The target was a DUF4440 domain-containing protein from Spongiibacter.

Target sequence: METLLAERDIQQQLIRFARAMDARDWAAMAAILSDDAVADFGLGPVVGRDEVVASIRPYLEACGPSQHLLGNFLIEVRGDSAYSETYVADLHLSKDPASELSFRTLGNYSDRWVRRDGVWLLCSRHKDNRATVGSMDVFSR

Starting binder sequence: SDDDEIEAALRVALKEMIKERYQKYAEHLGRENGQPDNTFDVDVELTKTDDGKLLDVDVIVVDTTTGDIYVYAFQVMVQQLPYAVWVWRENQ

Predicted complex (target, then binder):
């Protein structure tokens, strides 16, 4: 079924984006975004593929290991457009391996997708930071 | 106090960053649609929790052209305020 394949492909793109963040693979991240993508991570909208990557990159390059675990996917496909809701549990550790500092969120991604040339691209992301725990000092070192 | 100065700096940093992001977003939409750029008013309210360990941050954005309202709500640990201000300033 075309819709089931689209849902699977969108879920794979969600996973690839989370893994790109954790791997610091900015090219892989950019490849998932549409060129006019808009993202709001809780501090207002950022417009443009490169601008979205630039809004994420400094935080993840400043901290040590991170892991963005996804779950509770809801995906609705309507032709070449789609909408998804995804829980994210992200964890960030300090670059200093002796540090016990961590920072994590219990978040939700509200995402819009478009299919272009057979590929589902993320064109809009709104992150709801439902709860945060820990220390932002992980992003300082 | 030092906490009052840091909270004032946080309020300014959030208002400026969020207003600029919405202005750029409106310019993007205006360029695509040929419409005049929208204007925005940003208010930030900070409220310490009763135990003093967390700061509730409430941001209200009003599109003064359309009347649309956007709300952001989150918490910051009070002991992390200086780093939070630094991180947000450095990511402008």
């Amino acid at each position: 079924m075309e819709t089931l394949l689209a849902e699977r492909d969108i879920q794979q793109q969600l996973i690839r984006f989370a893994r790109a963040m954790d791997a610091r693979d900015w090219a892989a991240m950019a490849a998932i975004l549409s060129d006019d993508a808009v993202a709001d991570f809780g501090l207002g909208p950022v417009v443009g593929r490169d601008e979205v990557v630039a809004s994420i990159r400094p935080y993840l390059e400043a901290c040590g290991p991170s892991q963005h675990l996804l779950g509770n996917f809801l995906i609705e496909v309507r032709g070449d457009s789609a909408y998804s809701e995804t829980y994210v549990a992200d964890l960030h550790l300090s670059k200093d391996p002796a540090s016990e500092l961590s920072f994590r969120t219990l978040g939700n991604y509200s995402d819009r997708w478009v299919r272009r040339d057979g590929v589902w691209l993320l064109c809009s992301r709104h992150k709801d930071n439902r709860a945060t725990v820990g220390s932002m000092d992980v992003f300082s070192r | 106090s030092d906490d009052d100065e840091i909270e004032a700096a946080l309020r300014v940093a959030l208002k400026e960053m969020i207003k600029e992001r919405y202005q750029k977003y409106a310019e993007h939409l205006g360029r695509e649609n040929g419409q005049p750029d929208n204007t925005f008013d940003v208010d930030v309210e900070l409220t310490k929790t009763d135990d003093g360990k967390l700061l509730d941050v409430d941001v209200i954005v009003v599109d003064t052209t359309t009347g649309d309202i956007y709300v952001y709500a989150f918490q910051v640990m009070v002991q992390q305020l200086p780093y939070a201000v630094w991180v947000w300033r450095e990511n402008q």

All structures here were generated by computer, and all binding effects were predicted from them rather than measured.

The first design applied Arg21→Leu/Tyr25→Arg/Ala73→Gln/Tyr83→Arg to the starting binder, the initial template, and the predicted outcome was a large loss. Binder Arg21 had hydrogen-bonded to the backbone of target Leu43, while Tyr25 lay against target Val38, Pro45 and Val47. Leucine cannot donate that side-chain bond, and arginine probably suits the nonpolar patch poorly, but no reliable complex emerged to confirm either explanation.

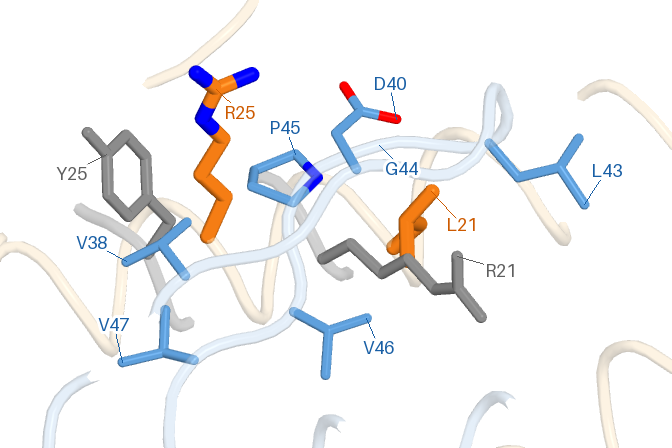
Tyr25→Arg and Arg21→Leu overlaid on the template's pose, with old side chains gray, new ones orange, and target residues, including Val38, Leu43, Pro45 and Val47, blue. Here and below, any dashes link polar atoms that lie close in one sampled model; the text goes by what most predictions agree on, which may be fewer bonds.

With Tyr22→Gln/Gln75→Glu, modelled target engagement fell far below the template's. Tyr22, in the binder's first helix, had rested on target Pro45, whereas Gln75 had no steady partner. Aromatic rings pack well against proline, so losing the ring may have mattered, though the new binding arrangement was uncertain.

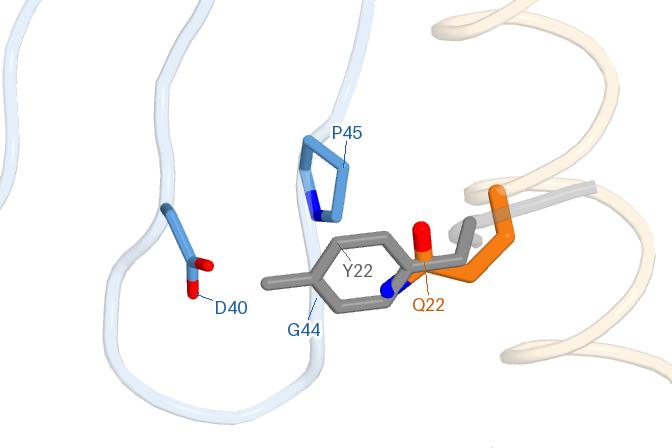
Tyr22→Gln beside target Asp40, Gly44 and Pro45.

After Arg21→Ala/Ala73→Leu/Gln80→Arg/Tyr83→Lys, recognition was expected to deteriorate sharply. Alanine is too short to reproduce binder Arg21's contacts along the target loop from Leu43 to Val46. The design also replaced Gln80, which had hydrogen-bonded to target Ser135, and it could not be placed with confidence.

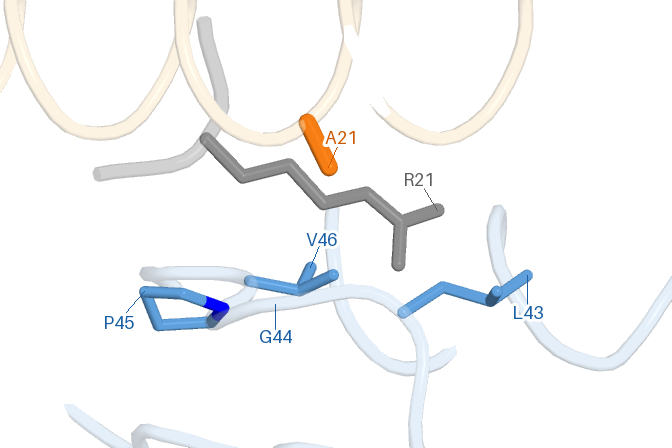
Arg21→Ala beside target Leu43, Gly44, Pro45 and Val46.

The Arg21→Val/His28→Met/Gln80→Glu/Tyr83→Leu edits seemed to hurt predicted binding badly. They disturbed both binder helices, replacing the partners of target Leu43 and Val47 in the first and of target Ser135 and Ser140 in the second. No dependable structure resulted, and the damage could not be assigned to one edit.

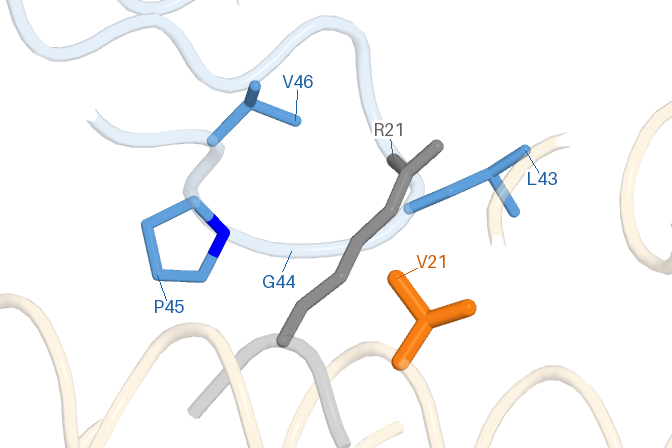
Arg21→Val overlaid on the template's pose, near target Leu43 through Val46.

The Leu14→Tyr/Trp88→Arg design was predicted to bind worse than the template. Binder Trp88 had packed against target Leu43, which binder Leu14 only grazed. A charge beside that greasy side chain was plausibly unfavorable, although the new contacts remained unresolved.

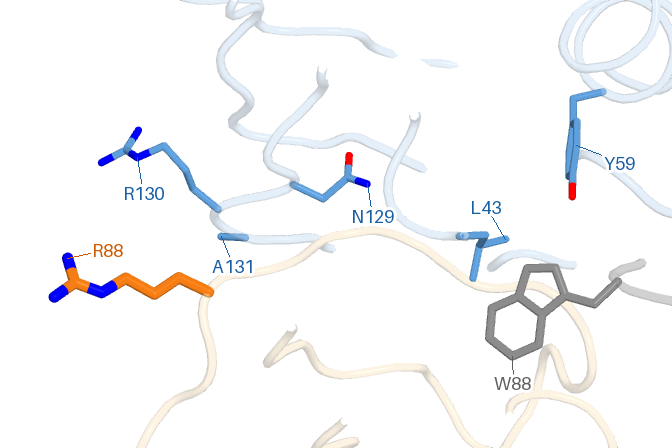
Trp88→Arg overlaid on the template's pose, near target Leu43, Tyr59 and Arg130.

For Arg21→Asn/Tyr22→Pro/Tyr72→Asp/Ala84→Val, the computed verdict was strongly detrimental. Tyr72, on the binder's third strand, had hydrogen-bonded to target Asp40, which an aspartate could repel. Proline at position 22 also risked distorting the first helix. Without a trustworthy complex, both remained inferences.

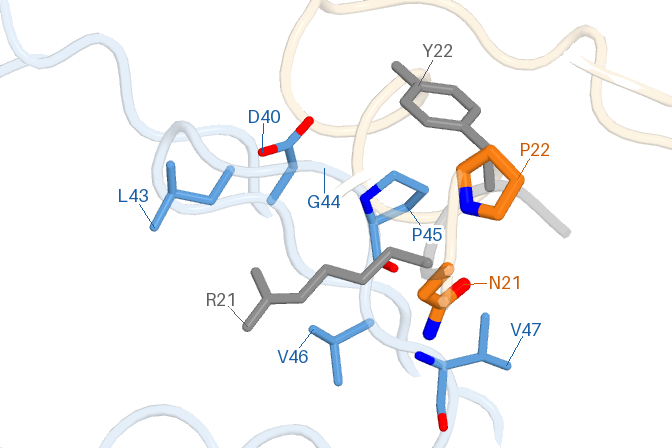
Arg21→Asn and Tyr22→Pro overlaid on the template's pose, near target Asp40 and Leu43 through Val47.

Ile18→Leu/Tyr25→Met/Tyr72→Ile/Ala84→Leu came out as a predicted loss against the template. The binder gave up one ring lying on target Val38, Pro45 and Val47, and another on target Asp40, Gly42 and Gly44. Its new position was unclear, but hydrophobicity alone may not have replaced those flat surfaces and Tyr72's hydrogen bond.

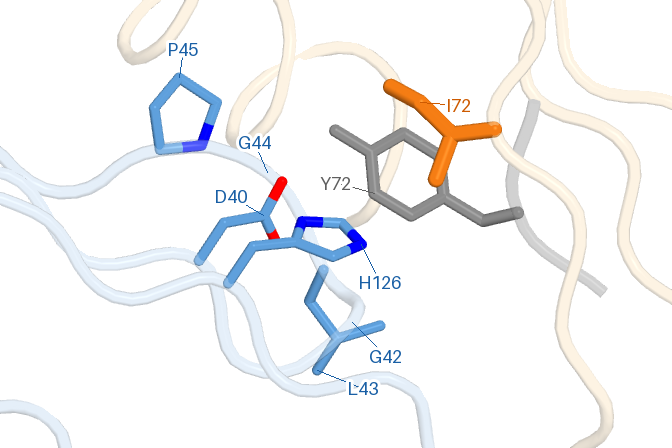
Tyr72→Ile overlaid on the template's pose, near target Asp40, Gly42 and Gly44.

With Gln80→Glu/Trp86→Arg, modelled engagement improved, and this design became the template. In the binder's second helix, Glu80 kept the hydrogen bond to target Ser135 and added one to the backbone of Met136. Binder Trp86 had lacked a steady contact, but Arg86 formed a salt bridge with target Asp137 and a hydrogen bond to Ser140. Binder Ala84 and Val87 also gained packing on target Met136, while Tyr83 left target Ser140. Better polar pairing probably helped seat the helix.

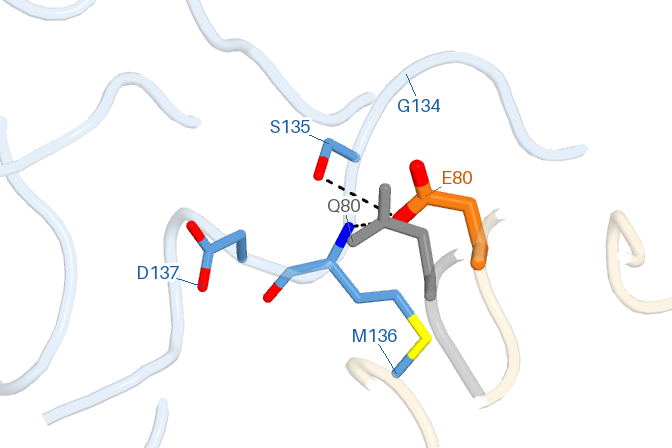
Gln80→Glu beside target Gly134, Ser135, Met136 and Asp137.

Arg21→Tyr/Ala84→Asp was expected to weaken recognition greatly. It removed the arginine bonded to target Leu43's backbone and put a carboxylate where binder Ala84 had touched target Met136. Burying a charge is usually costly, though no convincing complex showed whether that happened here.

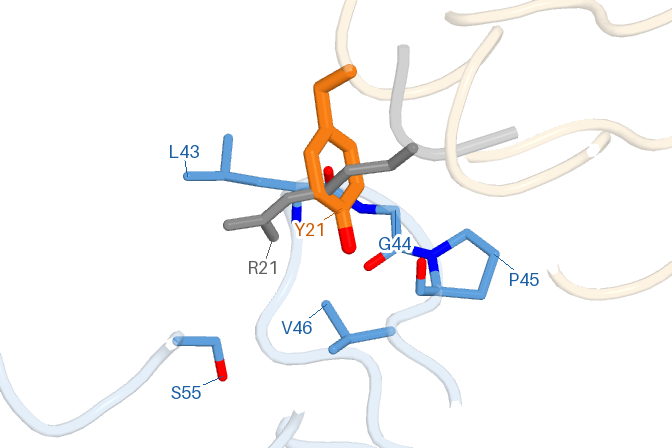
Arg21→Tyr overlaid on the template's pose, near target Leu43 through Val46 and Ser55.

The Ile18→Tyr/Tyr83→His pair appeared to do severe harm to predicted binding. Binder Ile18 had leaned on target Leu43, and Tyr83 on target Met136 and Asp137. Tyrosine's hydroxyl might have fitted poorly at the first site, and histidine might have covered less of the second, but the geometry was uncertain.

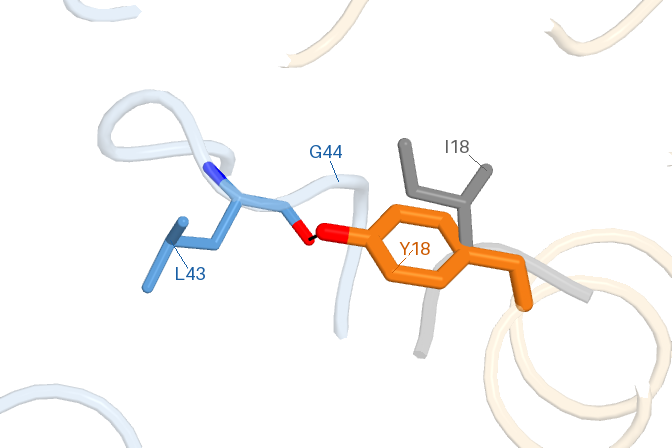
Ile18→Tyr beside target Leu43 and Gly44.

The Ile18→His/Arg21→Asn design was predicted to bind about as well as the template, which was retained. Binder His18 still packed against target Leu43 and added a hydrogen bond to the backbone of Gly42. Binder Asn21 preserved the bond to target Leu43's backbone, and Trp88 gained contact with target Tyr59. In this setting, a shorter hydrogen-bond donor could apparently stand in for arginine.

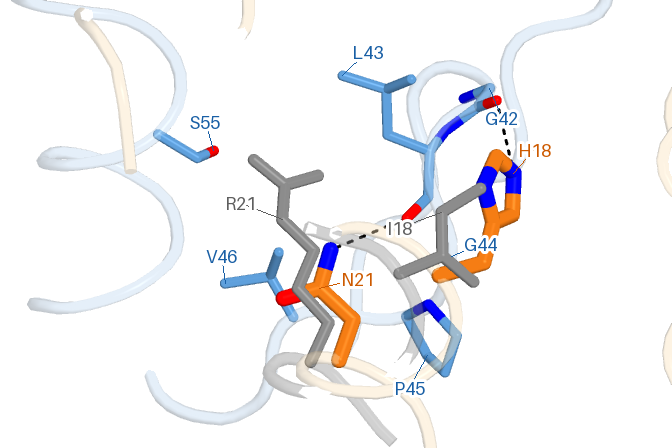
Arg21→Asn and Ile18→His beside target Gly42 through Val46.

Ile18→Phe/Glu32→Lys was computed to be beneficial, and both edits entered the template. Binder Phe18 reached target Gly44 as well as Leu43, consistent with a flat ring lying over exposed glycine backbone. Lys32 only brushed target Asp36, where Glu32 had made no steady contact, although the charge reversal may also have contributed.

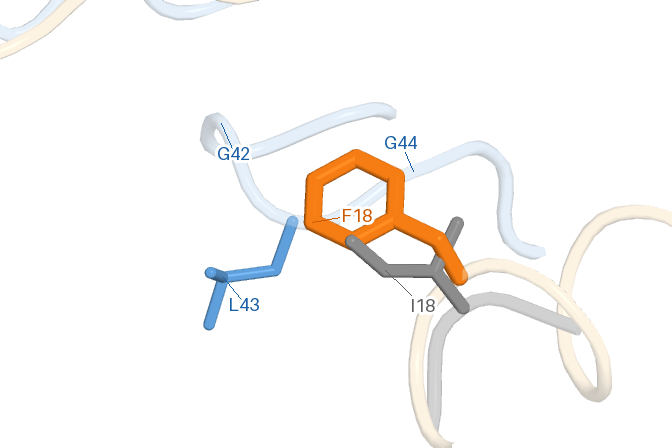
Ile18→Phe beside target Gly42, Leu43 and Gly44.

The predicted outcome of Arg21→Glu/Tyr72→Phe was a heavy loss. Each edit removed a hydrogen-bond donor, one to the backbone of target Leu43 and the other to target Asp40. The binder could no longer be positioned reliably, suggesting that at least one bond mattered or that the added negative charge was unwelcome.

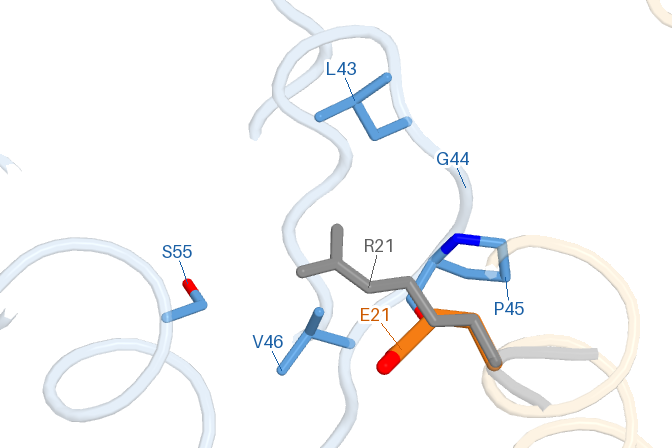
Arg21→Glu overlaid on the template's pose, near target Leu43 through Val46 and Ser55.

With Leu14→Phe/Phe18→Leu/Val71→Glu/Ala73→Pro, modelled engagement rose greatly, and all four edits were carried into the template. Bulk moved one turn along the first helix: Phe14 packed against target Leu43, which Leu14 had only grazed, while Leu18 touched the target loop more lightly than Phe18 had.

The whole binder shifted, too. Its Tyr22 gained target Gly44, His28 gained target Val38 and Glu80 gained packing on target Met136, while binder Met17 and Arg21 lost packing on target Leu43. Binder positions 71 and 73 had no steady target contact before or after, but might have influenced the shift, so no single edit earned the credit.

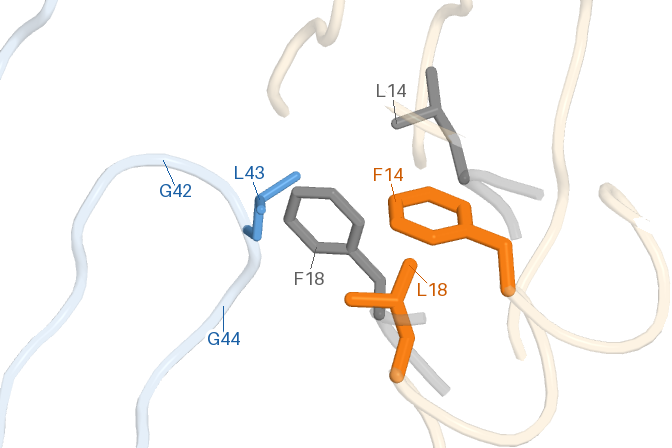
Phe18→Leu and Leu14→Phe beside target Gly42, Leu43 and Gly44.

After Ala84→Gln/Arg86→His, recognition was expected to deteriorate severely. Like the alanine, binder Gln84 touched target Leu43 and hydrogen-bonded to Tyr59. Binder His86, however, lost the arginine's bond to the backbone of target Phe139 and found no steady replacement. Shorter reach at 86 or crowding at 84 could have been responsible.

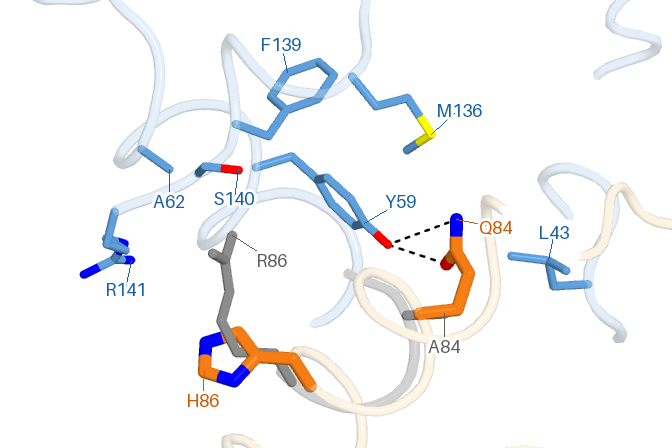
Ala84→Gln and Arg86→His beside target Leu43, Tyr59, Phe139 and Arg141.

The Phe14→Met/Leu18→Lys/Phe74→Leu/Gln79→Arg edits seemed to hurt modelled binding substantially. Binder Met14 only skimmed target Leu43, Leu74 lost a light touch on target Gly42 and Gly44, and Arg79 made only glancing contacts. Lys18 gained a hydrogen bond to target Leu43's backbone, but that perhaps could not repay lost aromatic packing and a charge beside the leucine.

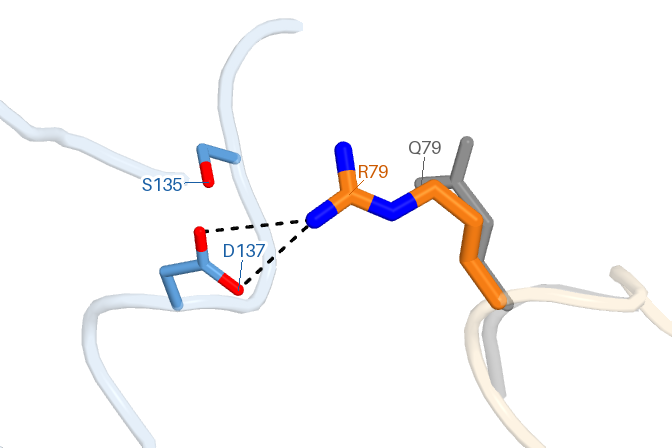
Gln79→Arg beside target Ser135 and Asp137.

The Tyr22→Phe/Tyr83→Leu design was predicted to bind about as well as the template and was not carried forward. Binder Phe22 stayed on target Gly44 and Pro45, suggesting the hydroxyl was dispensable. Leu83 kept target Tyr59 and Phe139 but lost the tyrosine's hydrogen bonds to target Met136 and Asp137. Neighboring bonds disappeared too, so the contacts did not explain the even result.

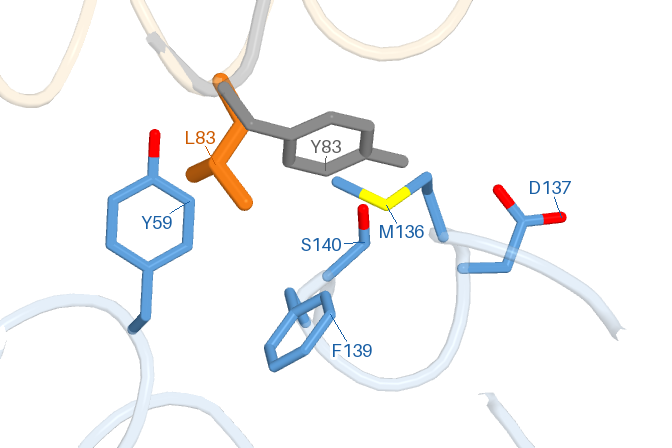
Tyr83→Leu beside target Tyr59, Met136, Asp137, Phe139 and Ser140.

For Leu18→Arg/Gln79→Ala/Arg86→Ala/Glu90→Ala, the computed verdict was highly detrimental. The alanines erased binder Arg86's bond to the backbone of target Phe139 and Glu90's salt bridge with target Arg141. Binder Arg18 gained hydrogen bonds to the backbones of target Gly42 and Leu43, but these apparently did not compensate, and its charge may itself have been costly.

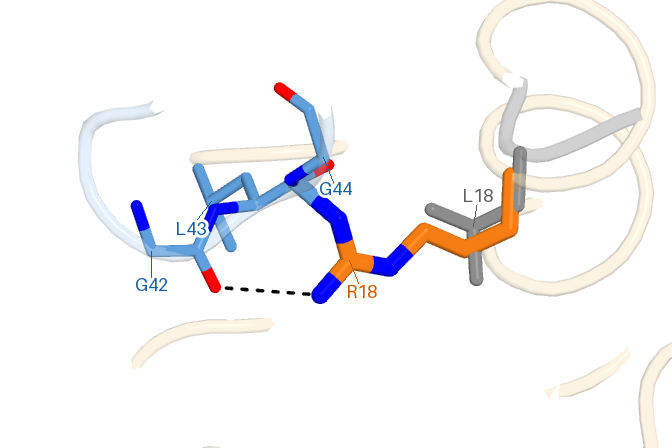
Leu18→Arg beside target Gly42, Leu43 and Gly44.

The best design overall carried Leu14→Phe/Ile18→Leu/Glu32→Lys/Val71→Glu/Ala73→Pro/Gln80→Glu/Trp86→Arg. It had a confidently modelled interface and was predicted to bind far better than the starting binder.

Final binder sequence: SDDDEIEAALRVAFKEMLKERYQKYAEHLGRKNGQPDNTFDVDVELTKTDDGKLLDVDVIVVDTTTGDIYEYPFQVMVQELPYAVRVWRENQ

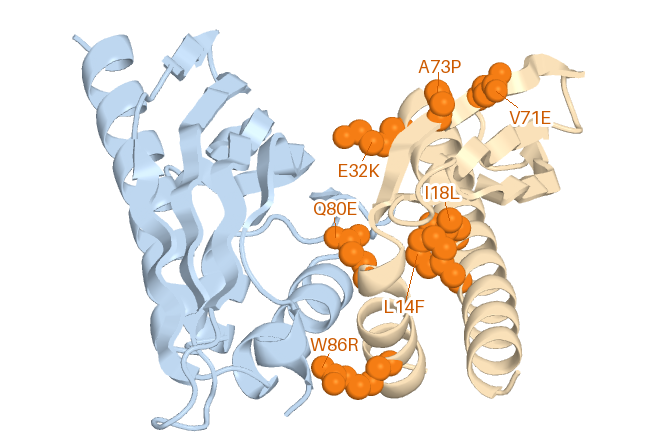
The final complex, with the target pale blue, the binder pale orange, and side chains that differ from the start as orange spheres.

The predictions favored a binder that covered two parts of this target. Around the target's Leu43 loop, they favored rings: binder Phe14 on target Leu43, tyrosine or phenylalanine at 22 on target Gly44 and Pro45, and binder Tyr25 and His28 on target Val38 and Val47. Leucine at binder position 18 went well with Phe14. Position 21 appeared to need a hydrogen-bond donor able to reach target Leu43's backbone, supplied by arginine or, alongside His18, by asparagine.

Around target Tyr59 and Met136 through Arg141, they favored nonpolar packing bordered by long charged side chains. On the binder, that meant tyrosine or leucine at 83, a small alanine at 84 and valine at 87, with Glu80 against target Met136, Arg86 reaching target Phe139's backbone, and Glu90 paired with target Arg141.

The predictions disfavored designs that stripped the rings from binder positions 22 or 25, replaced Tyr72, made 21 nonpolar or acidic, put a positive charge at 18 or 88, enlarged 84, or shortened Arg86. Because those edits always came with others, each is a caution rather than an isolated effect.